# Reshaping a nanobody against a Lysinibacillus DUF2187 protein

The surface this nanobody covered on its target, a DUF2187 family protein from Lysinibacillus, was made of a short helix and the strands beside it. It mixed greasy side chains and charged ones with a stretch of exposed backbone. The structures were models, and computation, not experiment, decided whether each change helped binding, hurt it or left it alone.

Target sequence: MKKSTRVAKEGDIVAFTRSNFSCEGVVITVRSETVMVELQFEYAEMLGLTNNLTVVNHKNYRILRKSSLSLRDRVS

Starting nanobody: QVQLVESGGGSVQAGGSLRLSCAASGRVSSRSPMAWFRQAPGKERENVAVIRGSGGSTYYAESVKGRFTISRDNAKNTVYLQMNSLKPEDTAVYYCAALVQVPIDDTPGILRPYWGQGTQVTVSS

A model of the two together, with the target as the first chain:
Amino acid sequence: MKKSTRVAKEGDIVAFTRSNFSCEGVVITVRSETVMVELQFEYAEMLGLTNNLTVVNHKNYRILRKSSLSLRDRVS
Amino acid sequence: QVQLVESGGGSVQAGGSLRLSCAASGRVSSRSPMAWFRQAPGKERENVAVIRGSGGSTYYAESVKGRFTISRDNAKNTVYLQMNSLKPEDTAVYYCAALVQVPIDDTPGILRPYWGQGTQVTVSS
Repeated sequence: MKKSTRVAKEGDIVAFTRSNFSCEGVVITVRSETVMVELQFEYAEMLGLTNNLTVVNHKNYRILRKSSLSLRDRVS
Repeated sequence: QVQLVESGGGSVQAGGSLRLSCAASGRVSSRSPMAWFRQAPGKERENVAVIRGSGGSTYYAESVKGRFTISRDNAKNTVYLQMNSLKPEDTAVYYCAALVQVPIDDTPGILRPYWGQGTQVTVSS
């Protein structure tokens, strides 16, 4: 059927589940099995998470929006 | 279309009480987590209290435990903050916040944060 989403890149907005809700956050680091995602502080405080950084397995998120941070990556 | 409208702020003497209200409209439901935050001059905004879902758990900052009570009236779609035994350090702008499920394309709703305009609370010695 349809092919699943690729591994996210830094700056992508991803959706994943925390506390039985779908949340969104920005990928800040990509590892072989996981991404580190930064949440807006409201999510951490209002959902009872330990902090605004969380680790999500590549199987447990989907990409909502691709990054637009190409200028930082284009150093000549 | 999410609107959060705070009311009930004002000036009060130390030891007094105030009750803040946050009327929610639009897609805000009884399942939406809602909270009160506050920001004093020169300080970062901090969480004061959270209420999670209909009949859900509550959370309070240590600085307000035993003095503040958050509650929700689902019929009115309104969240309250009862503030008792007020102290000068409680002086701040108080903001209502909600995490509301908003549809994106064909996907199930994603929680997104929404904020009210804030209401000033001033506690004098």

Residues are numbered sequentially along each chain, not by an antibody scheme. Every substitution was made in the binder, and each trial was compared with the parent, the best design up to that point.

1. T107D altered a CDR3 threonine that lay against the target's R62. The predicted call was no real difference, and the parent stayed. The aspartate formed a salt bridge with R62 and a hydrogen bond to target S22. Such polar contacts may only repay the cost of stripping water from a charge.

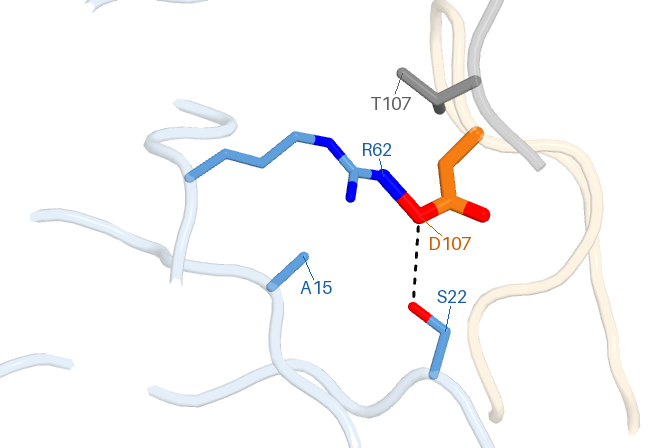
T107D near target A15, S22 and R62, with the old side chain in gray, the new one in orange and target residues in blue. Dashes in these pictures mark polar contacts in a single prediction; the text goes by what most predictions agree on, which may be fewer bonds.

2. A98M and P113R came together in CDR3, where the alanine had grazed target M46 and the proline had rested on target Q40, E42 and Y43. Once both were introduced, the nanobody became a weaker predicted binder. The pair was dropped. The model could not place the variant reliably, and either long side chain might have crowded the interface.

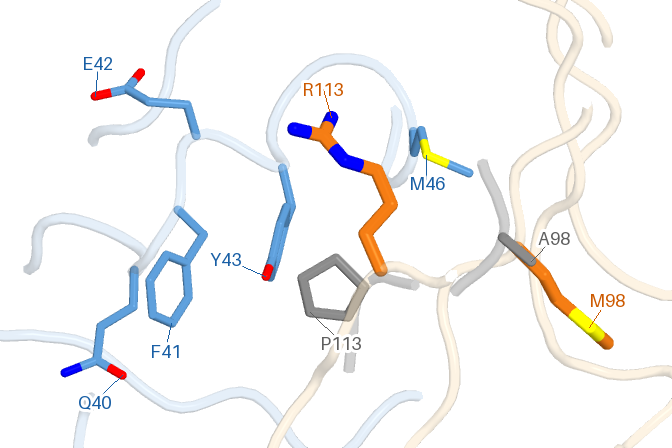
P113R and A98M with target Q40, F41, E42, Y43 and M46.

3. The change was P108Q, at a CDR3 proline that only brushed target R62. The predicted hold on the target tightened, making this the new parent. The glutamine leaned on R62 and hydrogen-bonded to target S22. Nearby, the binder's D105 gained a salt bridge to R62, its G109 a backbone hydrogen bond to S22, and its I110 a contact with target A15. Removing the rigid proline probably let the loop settle against the strands.

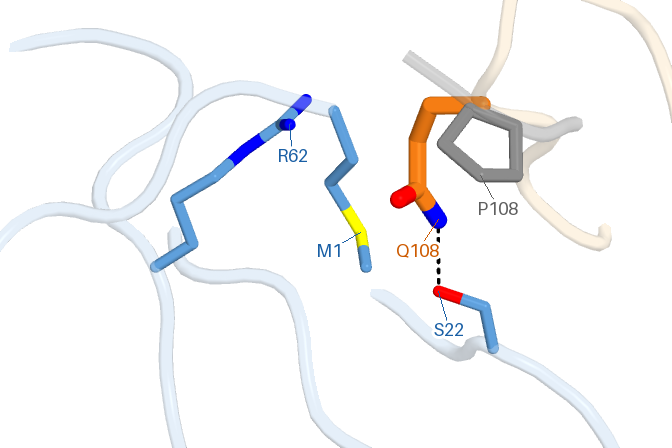
P108Q with target M1, S22 and R62.

4. P33L replaced a CDR1 proline touching target F21 and M46, while V50P replaced a CDR2 valine also touching M46. The computed verdict was far worse, and neither was kept. No dependable pose emerged. Proline can disrupt a strand, and leucine needs more room, but the trial could not separate the two.

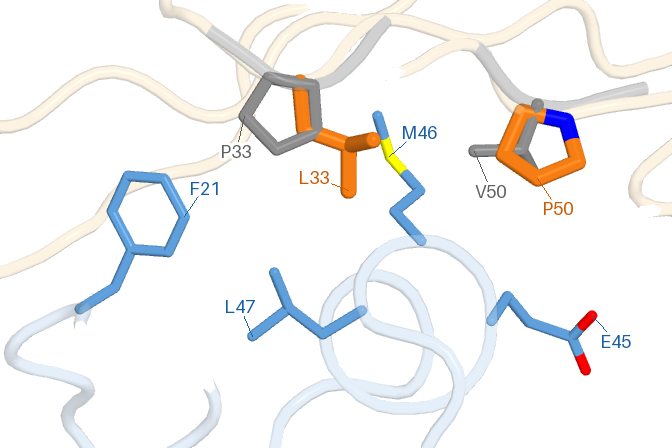
P33L and V50P laid onto the parent's pose, with target F21, E45, M46 and L47.

5. A35Y enlarged a CDR1 alanine that sat against target M46, and G109D replaced the glycine whose backbone bonded to target S22. With these in place, predicted binding became much weaker, so the parent stood. The variant's position on the target was uncertain. A ring where only a methyl group had been was one plausible cause, though the aspartate might also have contributed.

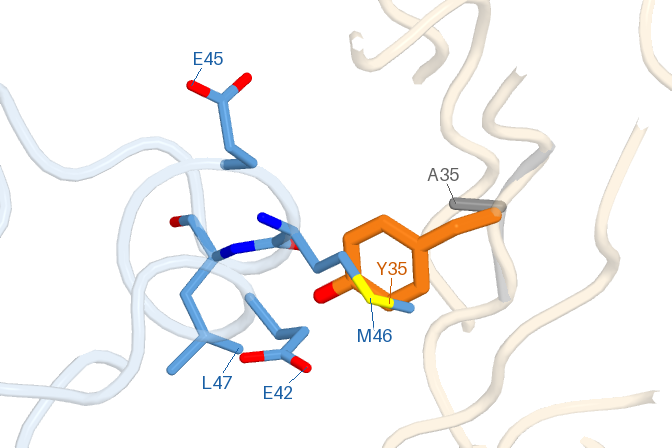
A35Y laid onto the parent's pose, with target E42, E45, M46 and L47.

6. Next came P113L, at a proline that in this parent contacted target E42. The expected grip grew tighter, and the substitution was carried forward. The leucine made only glancing contact with target Q40, E42, Y43 and M46, while the binder's F37 lost touch with target F41 and its L111 with target L47. These contacts did not explain the gain.

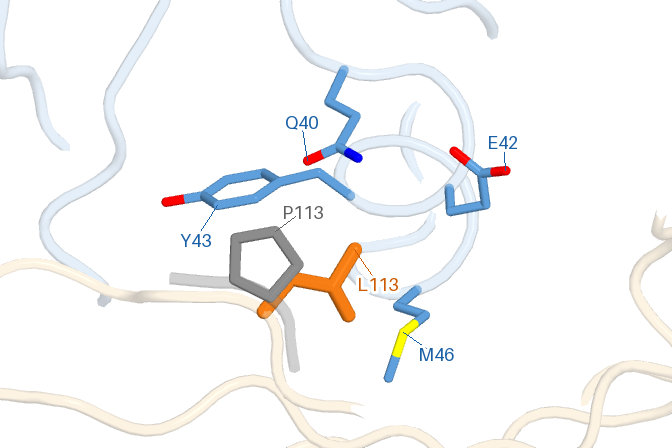
P113L with target Q40, E42, Y43 and M46.

7. A35L, on its own, revisited the alanine facing target M46. The prediction came back far worse, and it was discarded. The model found no convincing way to seat this variant. Together with trial 5, this suggested that the methionine left little room for a large side chain at position 35.

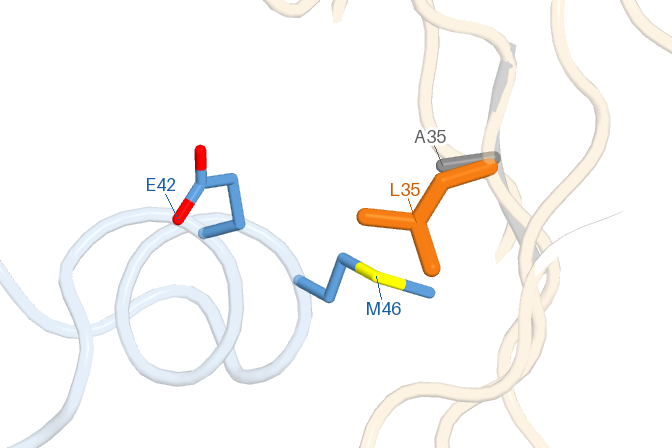
A35L laid onto the parent's pose, with target E42 and M46.

8. T107Y returned to the threonine of trial 1, which by now had no consistent contact with the target. Once the tyrosine was introduced, the nanobody became a tighter predicted binder and the new parent. Yet the tyrosine had no consistent contact either. The binder's G109 lost its bond to target S22, and its I110 lost contact with target A15 and C23, so the reason for the gain was unclear.

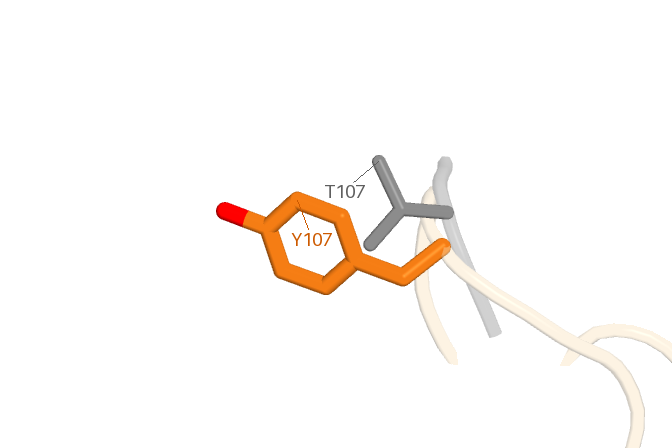
T107Y with the old binder laid onto the new pose and no target residue close enough to draw.

9. The substitution was L111P. This CDR3 leucine nestled against target F21 and Y43, while its backbone hydrogen-bonded to Y43 and to the backbone of target S22. The modelled hold became far looser, and the leucine stayed. No trustworthy complex was found. Proline lacks a backbone NH and has a shorter side chain, so it probably compromised both the pairing and the packing.

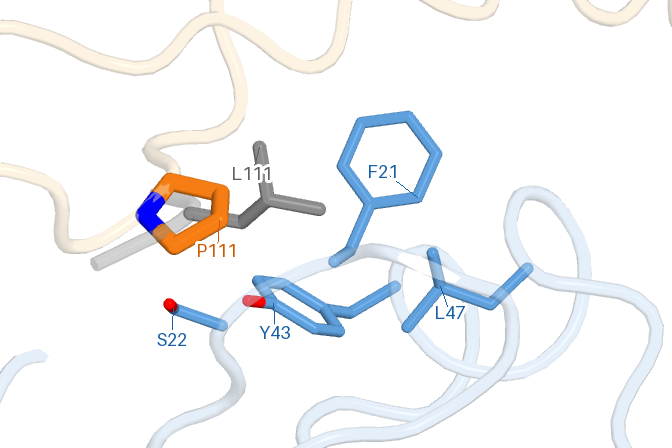
L111P with target F21, S22, Y43 and L47.

10. G53D altered a CDR2 glycine with no lasting target contact, and L99I a CDR3 leucine set against target Y43, M46 and L47. The predicted call was worse, and both were left behind. The aspartate found no partner, and the isoleucine touched the same three residues. The binder's I110 and L113 even gained contacts, so neither substitution stood out as the cause.

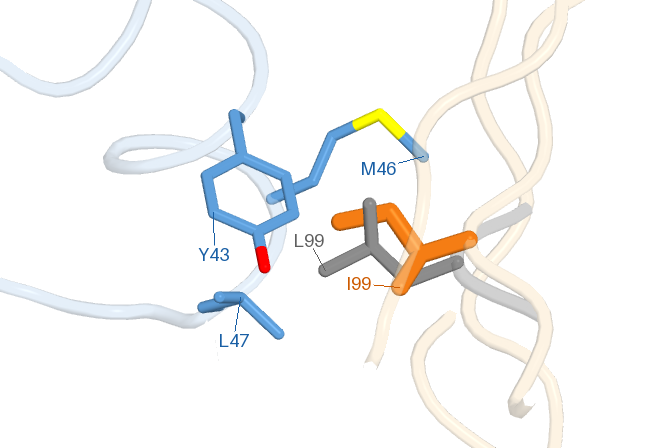
L99I with target Y43, M46 and L47.

11. V50L lengthened the valine beside target M46. With it, the nanobody was predicted to bind about as tightly as before, and the parent was retained. The leucine still met M46, although the binder's R52 lost a hydrogen bond to the backbone of target E45. This side of the methionine apparently had room for one more carbon.

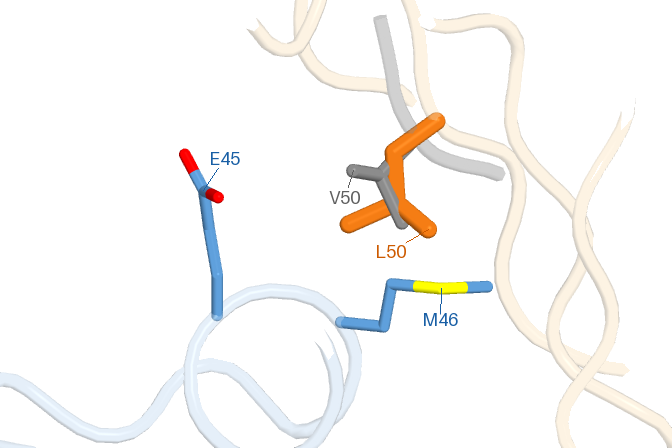
V50L with target E45 and M46.

12. The change was R52F, at a CDR2 arginine that hydrogen-bonded to the backbone of target E45 and M46 and lay along target L47. The computed hold was neither tighter nor looser, so the arginine remained. The ring covered target M46, L47 and G48, and the binder's D106 gained a salt bridge to target R62. These contacts may have offset the lost hydrogen bonds.

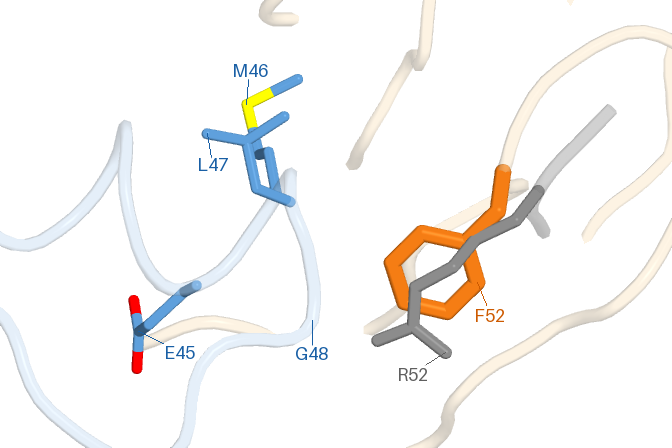
R52F with target E45, M46, L47 and G48.

13. L111R put a charge in place of the leucine between target F21 and Y43. The computed verdict was far worse, and it was rejected. The arginine kept both contacts and the backbone hydrogen bonds, while the binder's R112 stopped packing against target E24. Burying a charge in a greasy site was the likely cost.

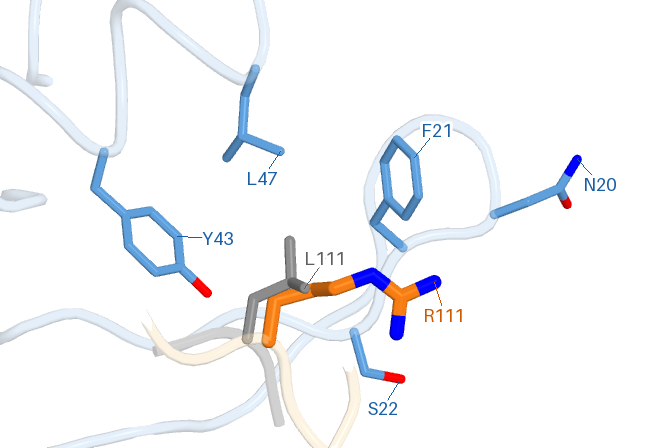
L111R with target N20, F21, S22, Y43 and L47.

14. L111W tried a large aromatic in the same spot, against target F21 and Y43. Once it was introduced, the nanobody became a much weaker predicted binder, and the parent held. The tryptophan preserved the leucine's contacts and hydrogen bonds and also reached target L47. With proline, arginine and tryptophan all faring badly, the site seemed to need leucine's size and shape as well as its greasiness.

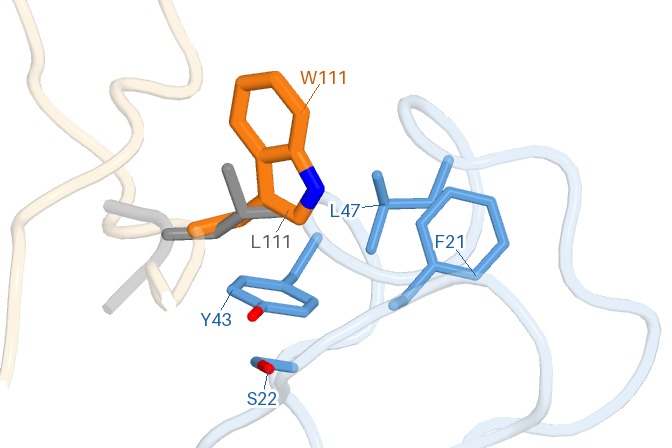
L111W with target F21, S22, Y43 and L47.

15. A35N changed the alanine at target M46, and I110L changed a CDR3 isoleucine lying over target S22 and E24. The expected grip loosened sharply, and neither was adopted. The model gave no clear placement. A third larger residue at position 35 fitted the idea of crowding, but the share due to I110L was unknown.

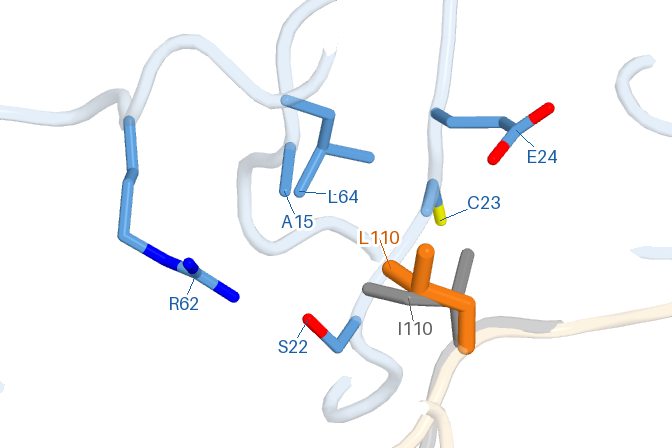
I110L with target A15, S22, C23, E24, R62 and L64.

16. L99I was tried alone, at the leucine touching target Y43, M46 and L47. The predicted call was worse, so leucine stayed. Isoleucine reached the same partners, and the binder's I110 and L113 added contacts. Branching nearer the backbone probably suited this patch less well, and this substitution could by itself have accounted for trial 10.

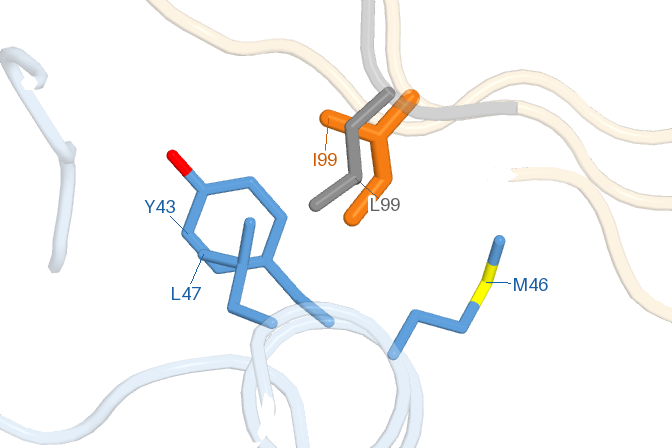
L99I with target Y43, M46 and L47.

17. S54N changed a CDR2 serine with no regular target contact, and G109P changed the glycine that now just skimmed target S22. With both introduced, the nanobody became a tighter predicted binder and took over as parent. Neither residue made a new contact, and the binder's I110 came away from S22. Proline may have stiffened the loop in a useful shape, but neither substitution was tested alone.

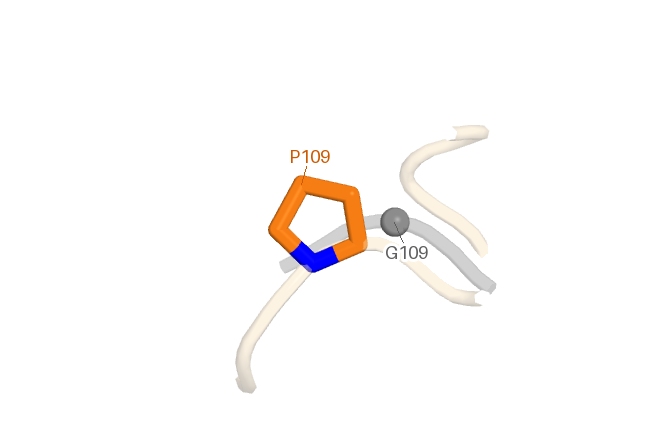
G109P, with no target residue close enough to draw.

18. The substitution was M34S, at a CDR1 methionine on the fringe of target M46. The modelled hold was about the same, and the parent was kept. The serine was just as peripheral. The binder's S32 and P33 gained contacts with target F21 and M46 respectively, while its R31 lost packing on F21 and its L111 on target L47. These shifts may have cancelled out.

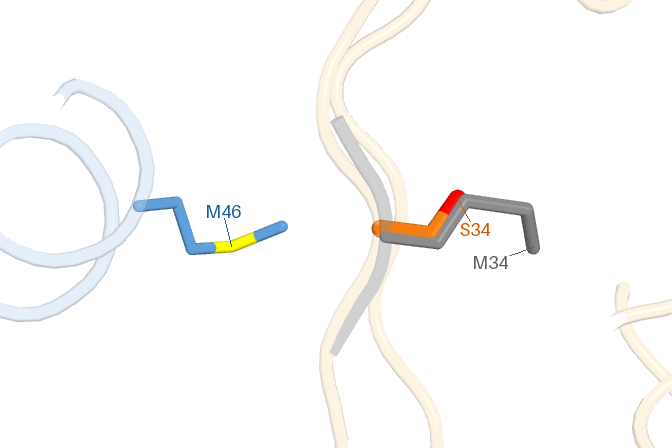
M34S with target M46.

The best design overall came from trial 17 and carried S54N, T107Y, P108Q, G109P and P113L. It was predicted to bind far better than the starting nanobody, with a confidently modelled interface.

Final nanobody: QVQLVESGGGSVQAGGSLRLSCAASGRVSSRSPMAWFRQAPGKERENVAVIRGNGGSTYYAESVKGRFTISRDNAKNTVYLQMNSLKPEDTAVYYCAALVQVPIDDYQPILRLYWGQGTQVTVSS

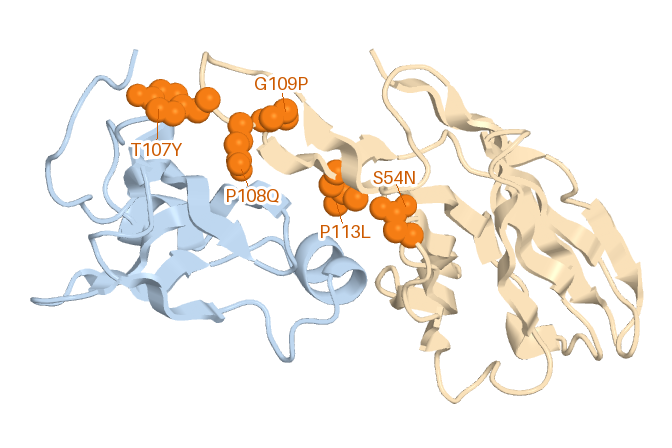
The final complex, with the target in pale blue, the binder in pale orange and side chains that differ from the start as orange spheres.

For this target, the predictions favored a close nonpolar fit around its F21, Y43, M46 and L47. The binder's A35, F37, V50, A97 and L99 surrounded M46, with a small residue preferred at 35 and leucine preferred over isoleucine at 99. Binder L111 filled the site by F21 and Y43 and paired its backbone with target S22. Charged contacts ringed this core in the final model, joining binder R45, D105 and R112 to target E42, R62 and E24 respectively.

The predicted gains came mostly from the CDR3 positions around these anchors: glutamine at 108, leucine at 113, and tyrosine at 107, which in the final model lay against target K2 and R62. Proline at 109 helped, if at all, in a pairing with asparagine at 54. Positions 34, 50 and 52 tolerated serine, leucine and phenylalanine respectively. The predictions argued against bulk at 35, against proline, arginine or tryptophan at 111, and against assuming that an extra contact or salt bridge means tighter binding.